The target was a type 11 methyltransferase, or possibly a single domain of one, with this sequence: MNLEIFKTNVETQEQANYLLRLLQHCISDCPISFDLQDSNRILRVHTNREISEVVCSLFVKQGFHCQKL

Its binding site spanned two helical stretches and the loops beside them, mixing hydrophobic side chains with charged ones. The binder was an antibody Fv, which started as: VH: EVQLVQSGAEVKKPGSSVKVSCKASGGIFRDYDISWVRQAPGQGLEWMGVIFLEVGRTNYAQKFQGRVTITADESTSTAYMELSSLRSEDTAVYYCARMLMRNTPDRRPYWGQGTLVTVSS VL: NFMLTQPHSVSESPGKTVTISCTRSSGNIGFGYVQWYQQRPGSAPTTVIYEDNKRPSGVPDRFSGSIDSSSNSASLTISGLKTEDEADYYCQSFDILNLAFVFGGGTKLTVL

Structure prediction before any mutation:
Amino acid sequence: MNLEIFKTNVETQEQANYLLRLLQHCISDCPISFDLQDSNRILRVHTNREISEVVCSLFVKQGFHCQKL
Amino acid sequence: EVQLVQSGAEVKKPGSSVKVSCKASGGIFRDYDISWVRQAPGQGLEWMGVIFLEVGRTNYAQKFQGRVTITADESTSTAYMELSSLRSEDTAVYYCARMLMRNTPDRRPYWGQGTLVTVSS
Amino acid sequence: NFMLTQPHSVSESPGKTVTISCTRSSGNIGFGYVQWYQQRPGSAPTTVIYEDNKRPSGVPDRFSGSIDSSSNSASLTISGLKTEDEADYYCQSFDILNLAFVFGGGTKLTVL
């Protein structure tokens, strides 16, 4: 299982919860967390899948920024 | 155990509206994503839309955009689907289905029993 | 948006094994969990496989699901076929970019 980390511009817990809900249809068996207290509003995903393109595409589609670190 | 119970069959005139209910029991209602799926006689399953209950957001298939409204009432654990401007080709069995339940090991989809809506003059 | 394509019908004898395919038209099959539903005549669909390969309690272990990245498809395999397995089978995935649940056209399984 690999840790993938993303820098985002997600600001509120409501926004984070919505994005996590959508991601759960693709990776619900993997630990996912937002750290909104971090200045980079970090998303952490523990997965066996190559998911960075899907995650970033989703964020852009929803009006957010996303950069794999 | 999760259970979805829908309202009874309806007969409607063209141009009218129908509102089908889907009462959920078992689990935490806000954790559901509820889809509505219909099936015309002899046809396959056709997705109509979803409500993401935790955040209160909906998304509809383009074919139904403007005619379908999906809502929910947390106090009664009930989701609703309303289809307006009914036509004869809207005659179908309408299903609600739970697609995902957050924070549970049981994430299988569950289906309601279906509601027959017949649109005839 | 992507489509999920299934064969219109399949048939096989009791005791044998059948595989029903579900091919995704664009994007990677692995980027959306695949569910499989069984629908007997006059009944609501029921889940036989969820999250690609997980079997709900109460579903016989002769039902299995798999993903094949090279053909961009999912498969439902039913071994030890029984006459009660005769039903319509649908695959379903989630289009996360368009927020849409996508259903295959369905496959009628006949057990001869």

I'll call the antibody's heavy and light chains HC and LC, numbering each sequentially rather than by an antibody scheme. All the structures and outcomes were computed, so better or worse binding describes the quality of a predicted interface, untested by experiment. Each candidate was made from the best design so far, the incumbent, and compared with it.

The first candidate, LC F31W, was predicted to bind better. In the first LC binding loop, phenylalanine had rested against target Val54. Tryptophan kept that contact, reached target Glu53 and hydrogen-bonded to the backbone of target Glu50. Elsewhere, LC Asp52 gained a salt bridge to target Arg49, LC Leu97 met target Val54, and HC Glu54 packed against target Arg21. The larger ring probably covered this edge of the site more fully, and the edit was carried forward.

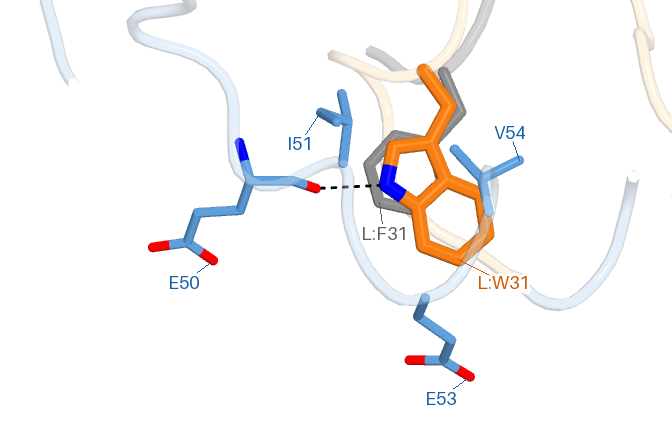
LC F31W is shown by Glu50, Glu53 and Val54, with the old side chain gray, the new one orange and the target's residues blue. These views use one predicted model apiece and draw its polar contacts as dashes; a bond that most other predictions lack is treated as absent in the text.

HC R57K left predicted binding about the same. From the second HC loop, arginine and lysine both lay against target Tyr18, so either long, positive side chain apparently served. The incumbent kept its arginine.

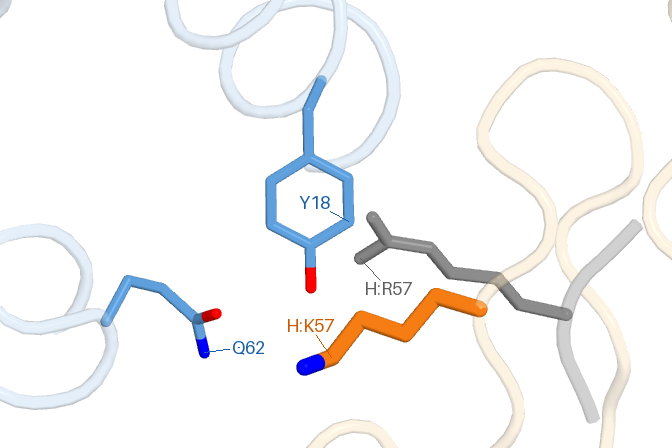
HC R57K is shown with target Tyr18 and Gln62.

With LC L99I, the design was predicted to bind far more tightly. This residue in the third LC loop touched target Leu22 both before and after, and the gain elsewhere was between HC Val55 and target Asn17. Isoleucine branches closer to the backbone than leucine and may have seated the loop better, but the contacts did not explain so large an effect. This candidate became the incumbent, carrying LC F31W + L99I.

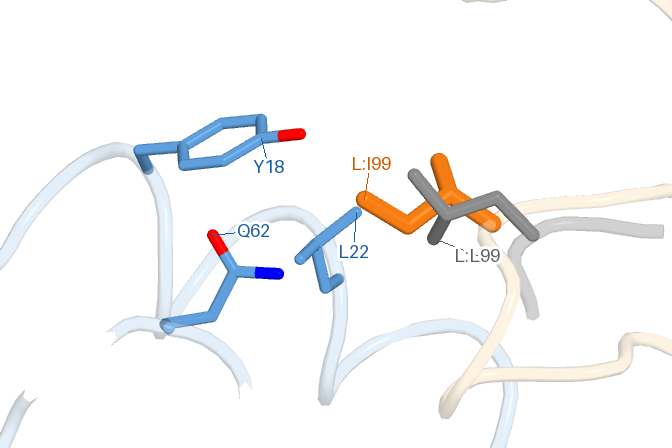
LC L99I appears beside target Tyr18, Leu22 and Gln62.

HC R107Y, in the third HC loop, made little difference to predicted binding. Neither side chain held a steady contact with the target, which may be why the swap was tolerated. HC Arg102 gained packing and a hydrogen bond with target Asp29, but the edit was not kept.

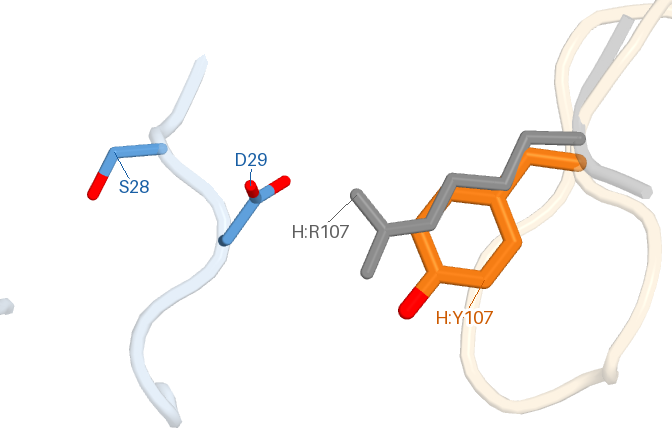
HC R107Y is drawn with target Ser28 and Asp29.

The candidate with LC F94V was predicted to bind more weakly. Phenylalanine in the third LC loop had spanned target Leu22 and His25, whereas valine reached only the histidine. LC Leu97 also lost its backbone hydrogen bond to target Lys61, although LC Tyr33 gained a bond to the backbone of target Asp29. Valine was probably too short to fill the ring's place, and phenylalanine stayed.

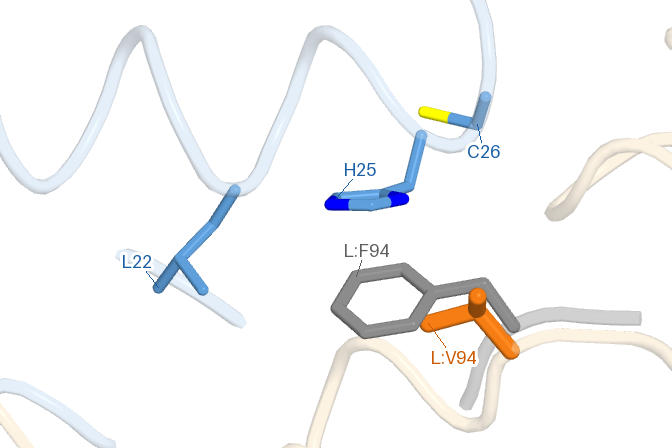
LC F94V is shown with target Leu22, His25 and Cys26.

LC D52Q gave a design predicted to bind worse. Aspartate in the second LC loop had formed a salt bridge with target Arg49, while neutral glutamine merely grazed target Ile27. HC Arg102 also came away from target Gln24. The lost charge pairing was the likely cost, and the incumbent stood.

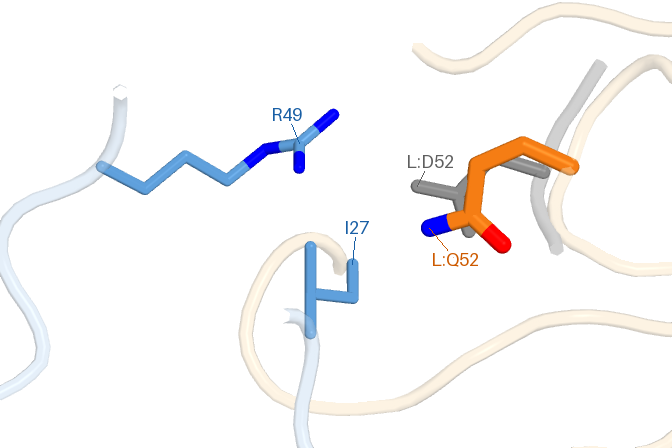
LC D52Q appears with target Ile27 and Arg49.

With LC W31V, the antibody was predicted to bind more weakly. Tryptophan had covered target Glu53 and Val54. Valine retained the Val54 contact and made a backbone hydrogen bond to target Arg49, but missed Glu53, and LC Leu97 lost touch with target Val54. The new bond seemingly could not repay the lost packing, so tryptophan remained.

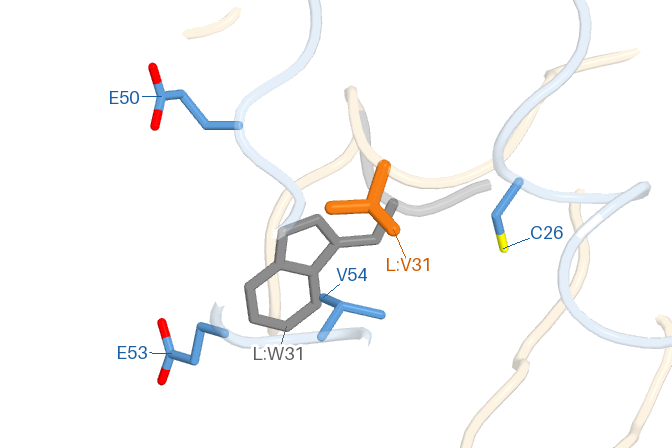
LC W31V is drawn near target Glu50, Glu53 and Val54.

Predicted binding was essentially unchanged by HC L100T. Leucine in the third HC loop had only brushed target His25, and threonine brushed target Gln24 and His25, so there was probably little packing to lose. LC Tyr33 gained hydrogen bonds to the target backbone at Ile27 and Asp29, yet the incumbent held.

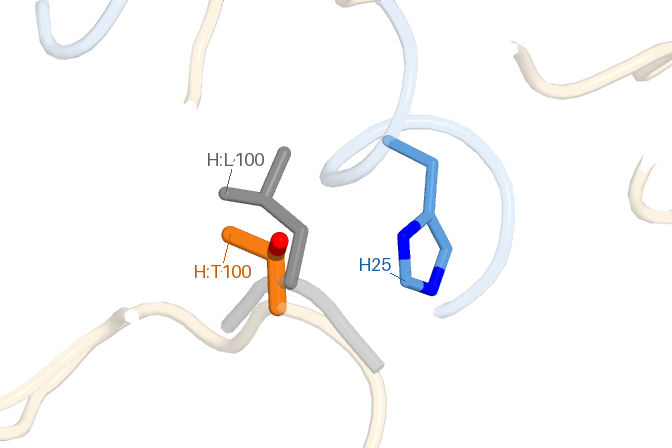
HC L100T is shown beside target His25.

The LC Y33D candidate was predicted to bind about as well as the incumbent. Tyrosine in the first LC loop had packed against target Cys26, Ile27 and Arg49 and hydrogen-bonded to target Ser28 and Asp29. Aspartate gave up the packing and the Asp29 bond, but bonded to both the backbone and side chain of target Ser28 and formed a salt bridge with target Arg49. Its own backbone switched partners from target His25 to Cys26, and HC Arg102 gained a bond to the backbone of target Cys30. Polar contacts apparently made up for aromatic packing, an even trade that was not carried forward.

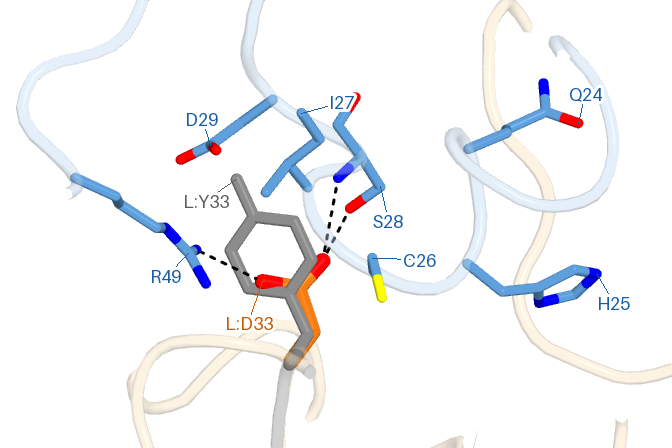
LC Y33D appears with target Gln24 through Asp29, and Arg49.

LC L97Q produced a candidate predicted to bind worse. Leucine in the third LC loop had lain along target Val54, Ser57 and Leu58. Glutamine kept the backbone bond to target Lys61 and hydrogen-bonded to target Ser57, but lost the packing. This largely hydrophobic helix face seemed to prefer a nonpolar partner, and leucine was retained.

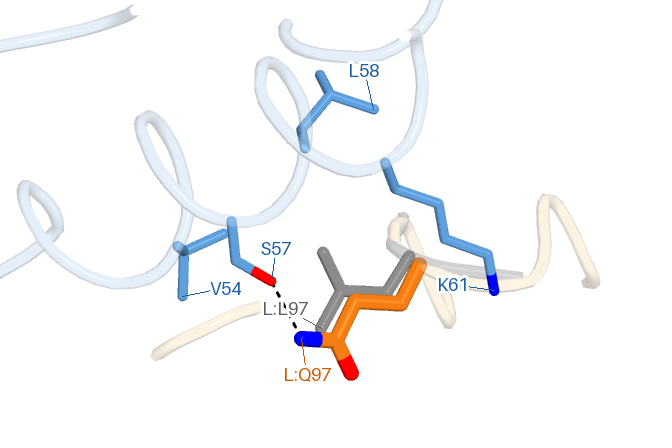
LC L97Q is drawn with target Val54, Ser57, Leu58 and Lys61.

With HC D33Y, the design was predicted to bind far more weakly. Aspartate in the first HC loop had made a salt bridge to target Arg21 and a hydrogen bond to target His25. Tyrosine simply leaned against both. Elsewhere, HC Val55 lost target Asn17 and LC Leu97 lost its bond to target Lys61, while HC Phe52 reached target Tyr18 and LC Tyr33 bonded to the backbone of target Asp29. A bulky neutral ring probably both removed the charge pairing and disturbed the surrounding fit. The edit was dropped.

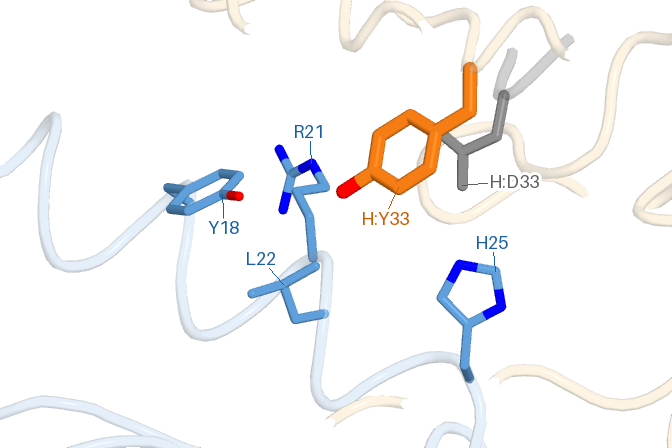
HC D33Y is shown with target Tyr18, Arg21, Leu22 and His25.

HC M99E scarcely moved predicted binding. Both methionine and glutamate, in the third HC loop, made only glancing contact with target His25. The added charge apparently found no firm partner, and methionine stayed.

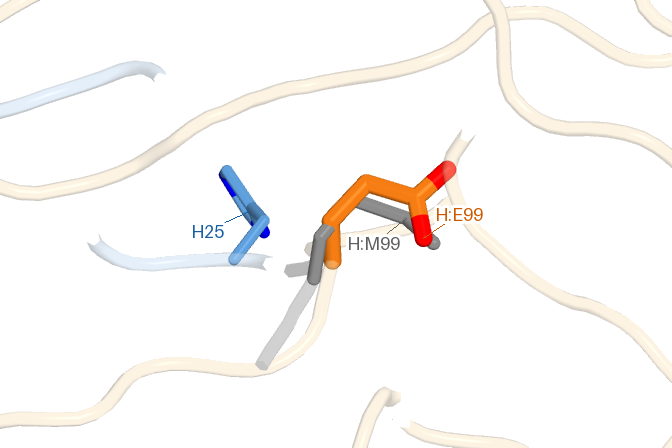
HC M99E appears beside target His25.

The LC W31G candidate was predicted to bind worse. Where tryptophan had packed against target Glu53 and Val54, glycine only skimmed target Cys26, Arg49 and Val54, and LC Leu97 again lost target Val54. New hydrogen bonds from HC Arg102 and LC Tyr33 to the target backbone did not appear to offset the missing side chain, so the incumbent remained.

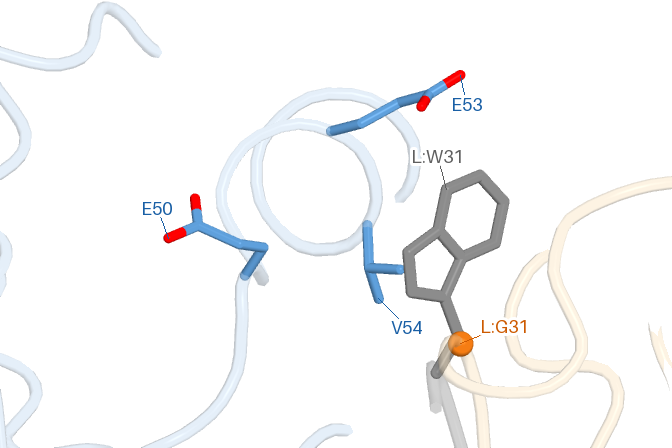
LC W31G is drawn with target Glu50, Glu53 and Val54.

For LC D52E, predicted binding was level with the incumbent. Glutamate preserved the salt bridge to target Arg49. Set beside the similarly sized glutamine, it suggested that charge mattered more than length here. Aspartate was kept.

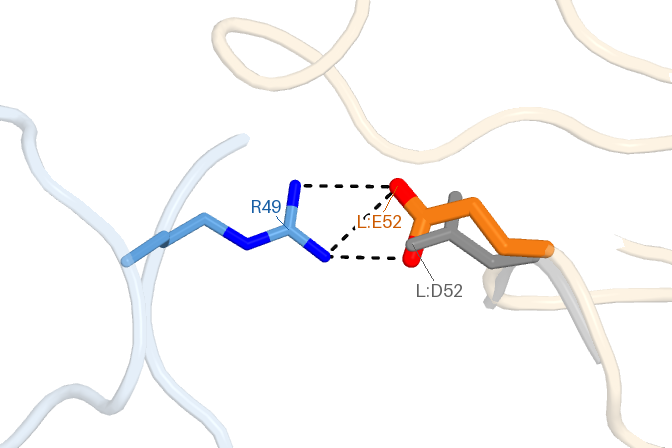
LC D52E is shown next to target Arg49.

LC W31F, restoring the starting residue, gave a design predicted to bind more weakly. Phenylalanine lay against target Glu50, Ile51 and Val54 but missed Glu53. LC Leu97 lost target Val54, and LC Tyr33 lost its bond to the backbone of target Ser28. An aromatic ring alone was apparently not enough, and tryptophan stayed.

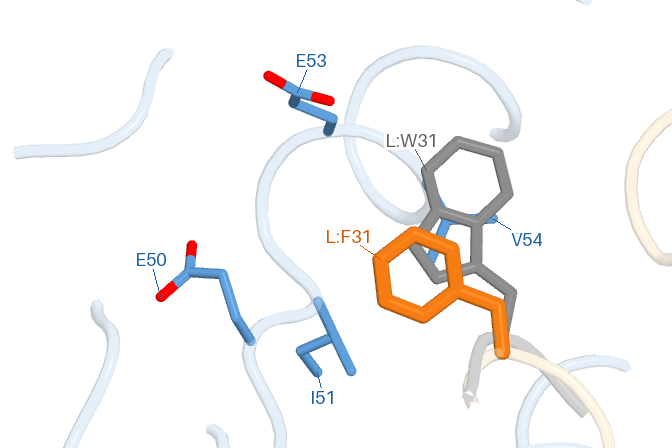
LC W31F appears with target Glu50, Ile51, Glu53 and Val54.

With LC W31L, the candidate was predicted to bind worse and was set aside. Leucine met target Ile51 and Val54 in place of Glu53 and Val54, and LC Leu97 once more lost target Val54. Hydrophobic character, it seemed, could not replace tryptophan's reach.

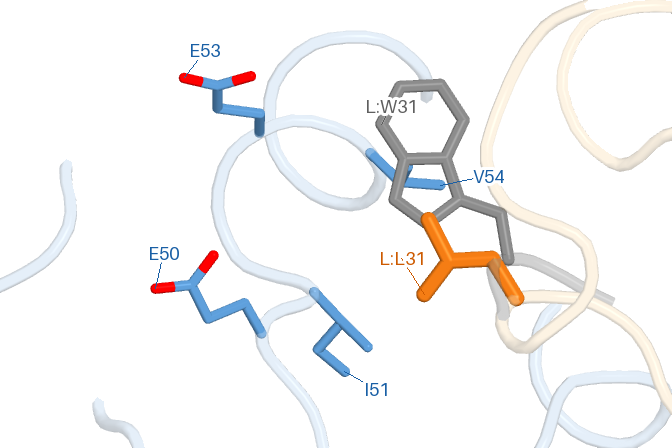
LC W31L is drawn near target Glu50, Ile51, Glu53 and Val54.

The best design overall thus carried LC F31W + L99I. It was predicted to bind far better than the start, with moderate confidence in its modelled interface. Its sequence was: VH: EVQLVQSGAEVKKPGSSVKVSCKASGGIFRDYDISWVRQAPGQGLEWMGVIFLEVGRTNYAQKFQGRVTITADESTSTAYMELSSLRSEDTAVYYCARMLMRNTPDRRPYWGQGTLVTVSS VL: NFMLTQPHSVSESPGKTVTISCTRSSGNIGWGYVQWYQQRPGSAPTTVIYEDNKRPSGVPDRFSGSIDSSSNSASLTISGLKTEDEADYYCQSFDILNIAFVFGGGTKLTVL

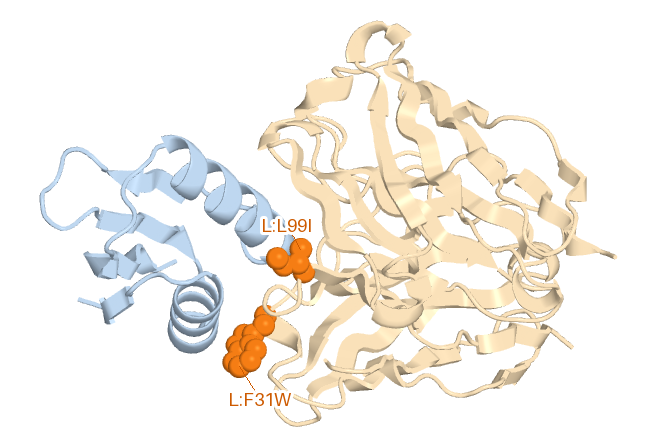
The whole final complex is shown with the target pale blue, the binder pale orange and the side chains from LC F31W + L99I as orange spheres.

So what did this target want from a binder? The predictions favored tryptophan at LC 31, over target Glu53 and Val54, and nonpolar leucine at LC 97 along the same helix. Around target Leu22, they favored isoleucine at LC 99 and a phenylalanine ring at LC 94. They also favored acids facing the target's arginines: aspartate at HC 33 for Arg21, and aspartate or glutamate at LC 52 for Arg49. LC 33 accepted tyrosine or aspartate, and HC 57, 99, 100 and 107 tolerated the edits tried without benefit. The changes to avoid, by these predictions, were shrinking the aromatics at LC 31 and 94, making LC 97 polar, neutralizing LC 52 and, above all, putting a bulky neutral ring in place of HC Asp33.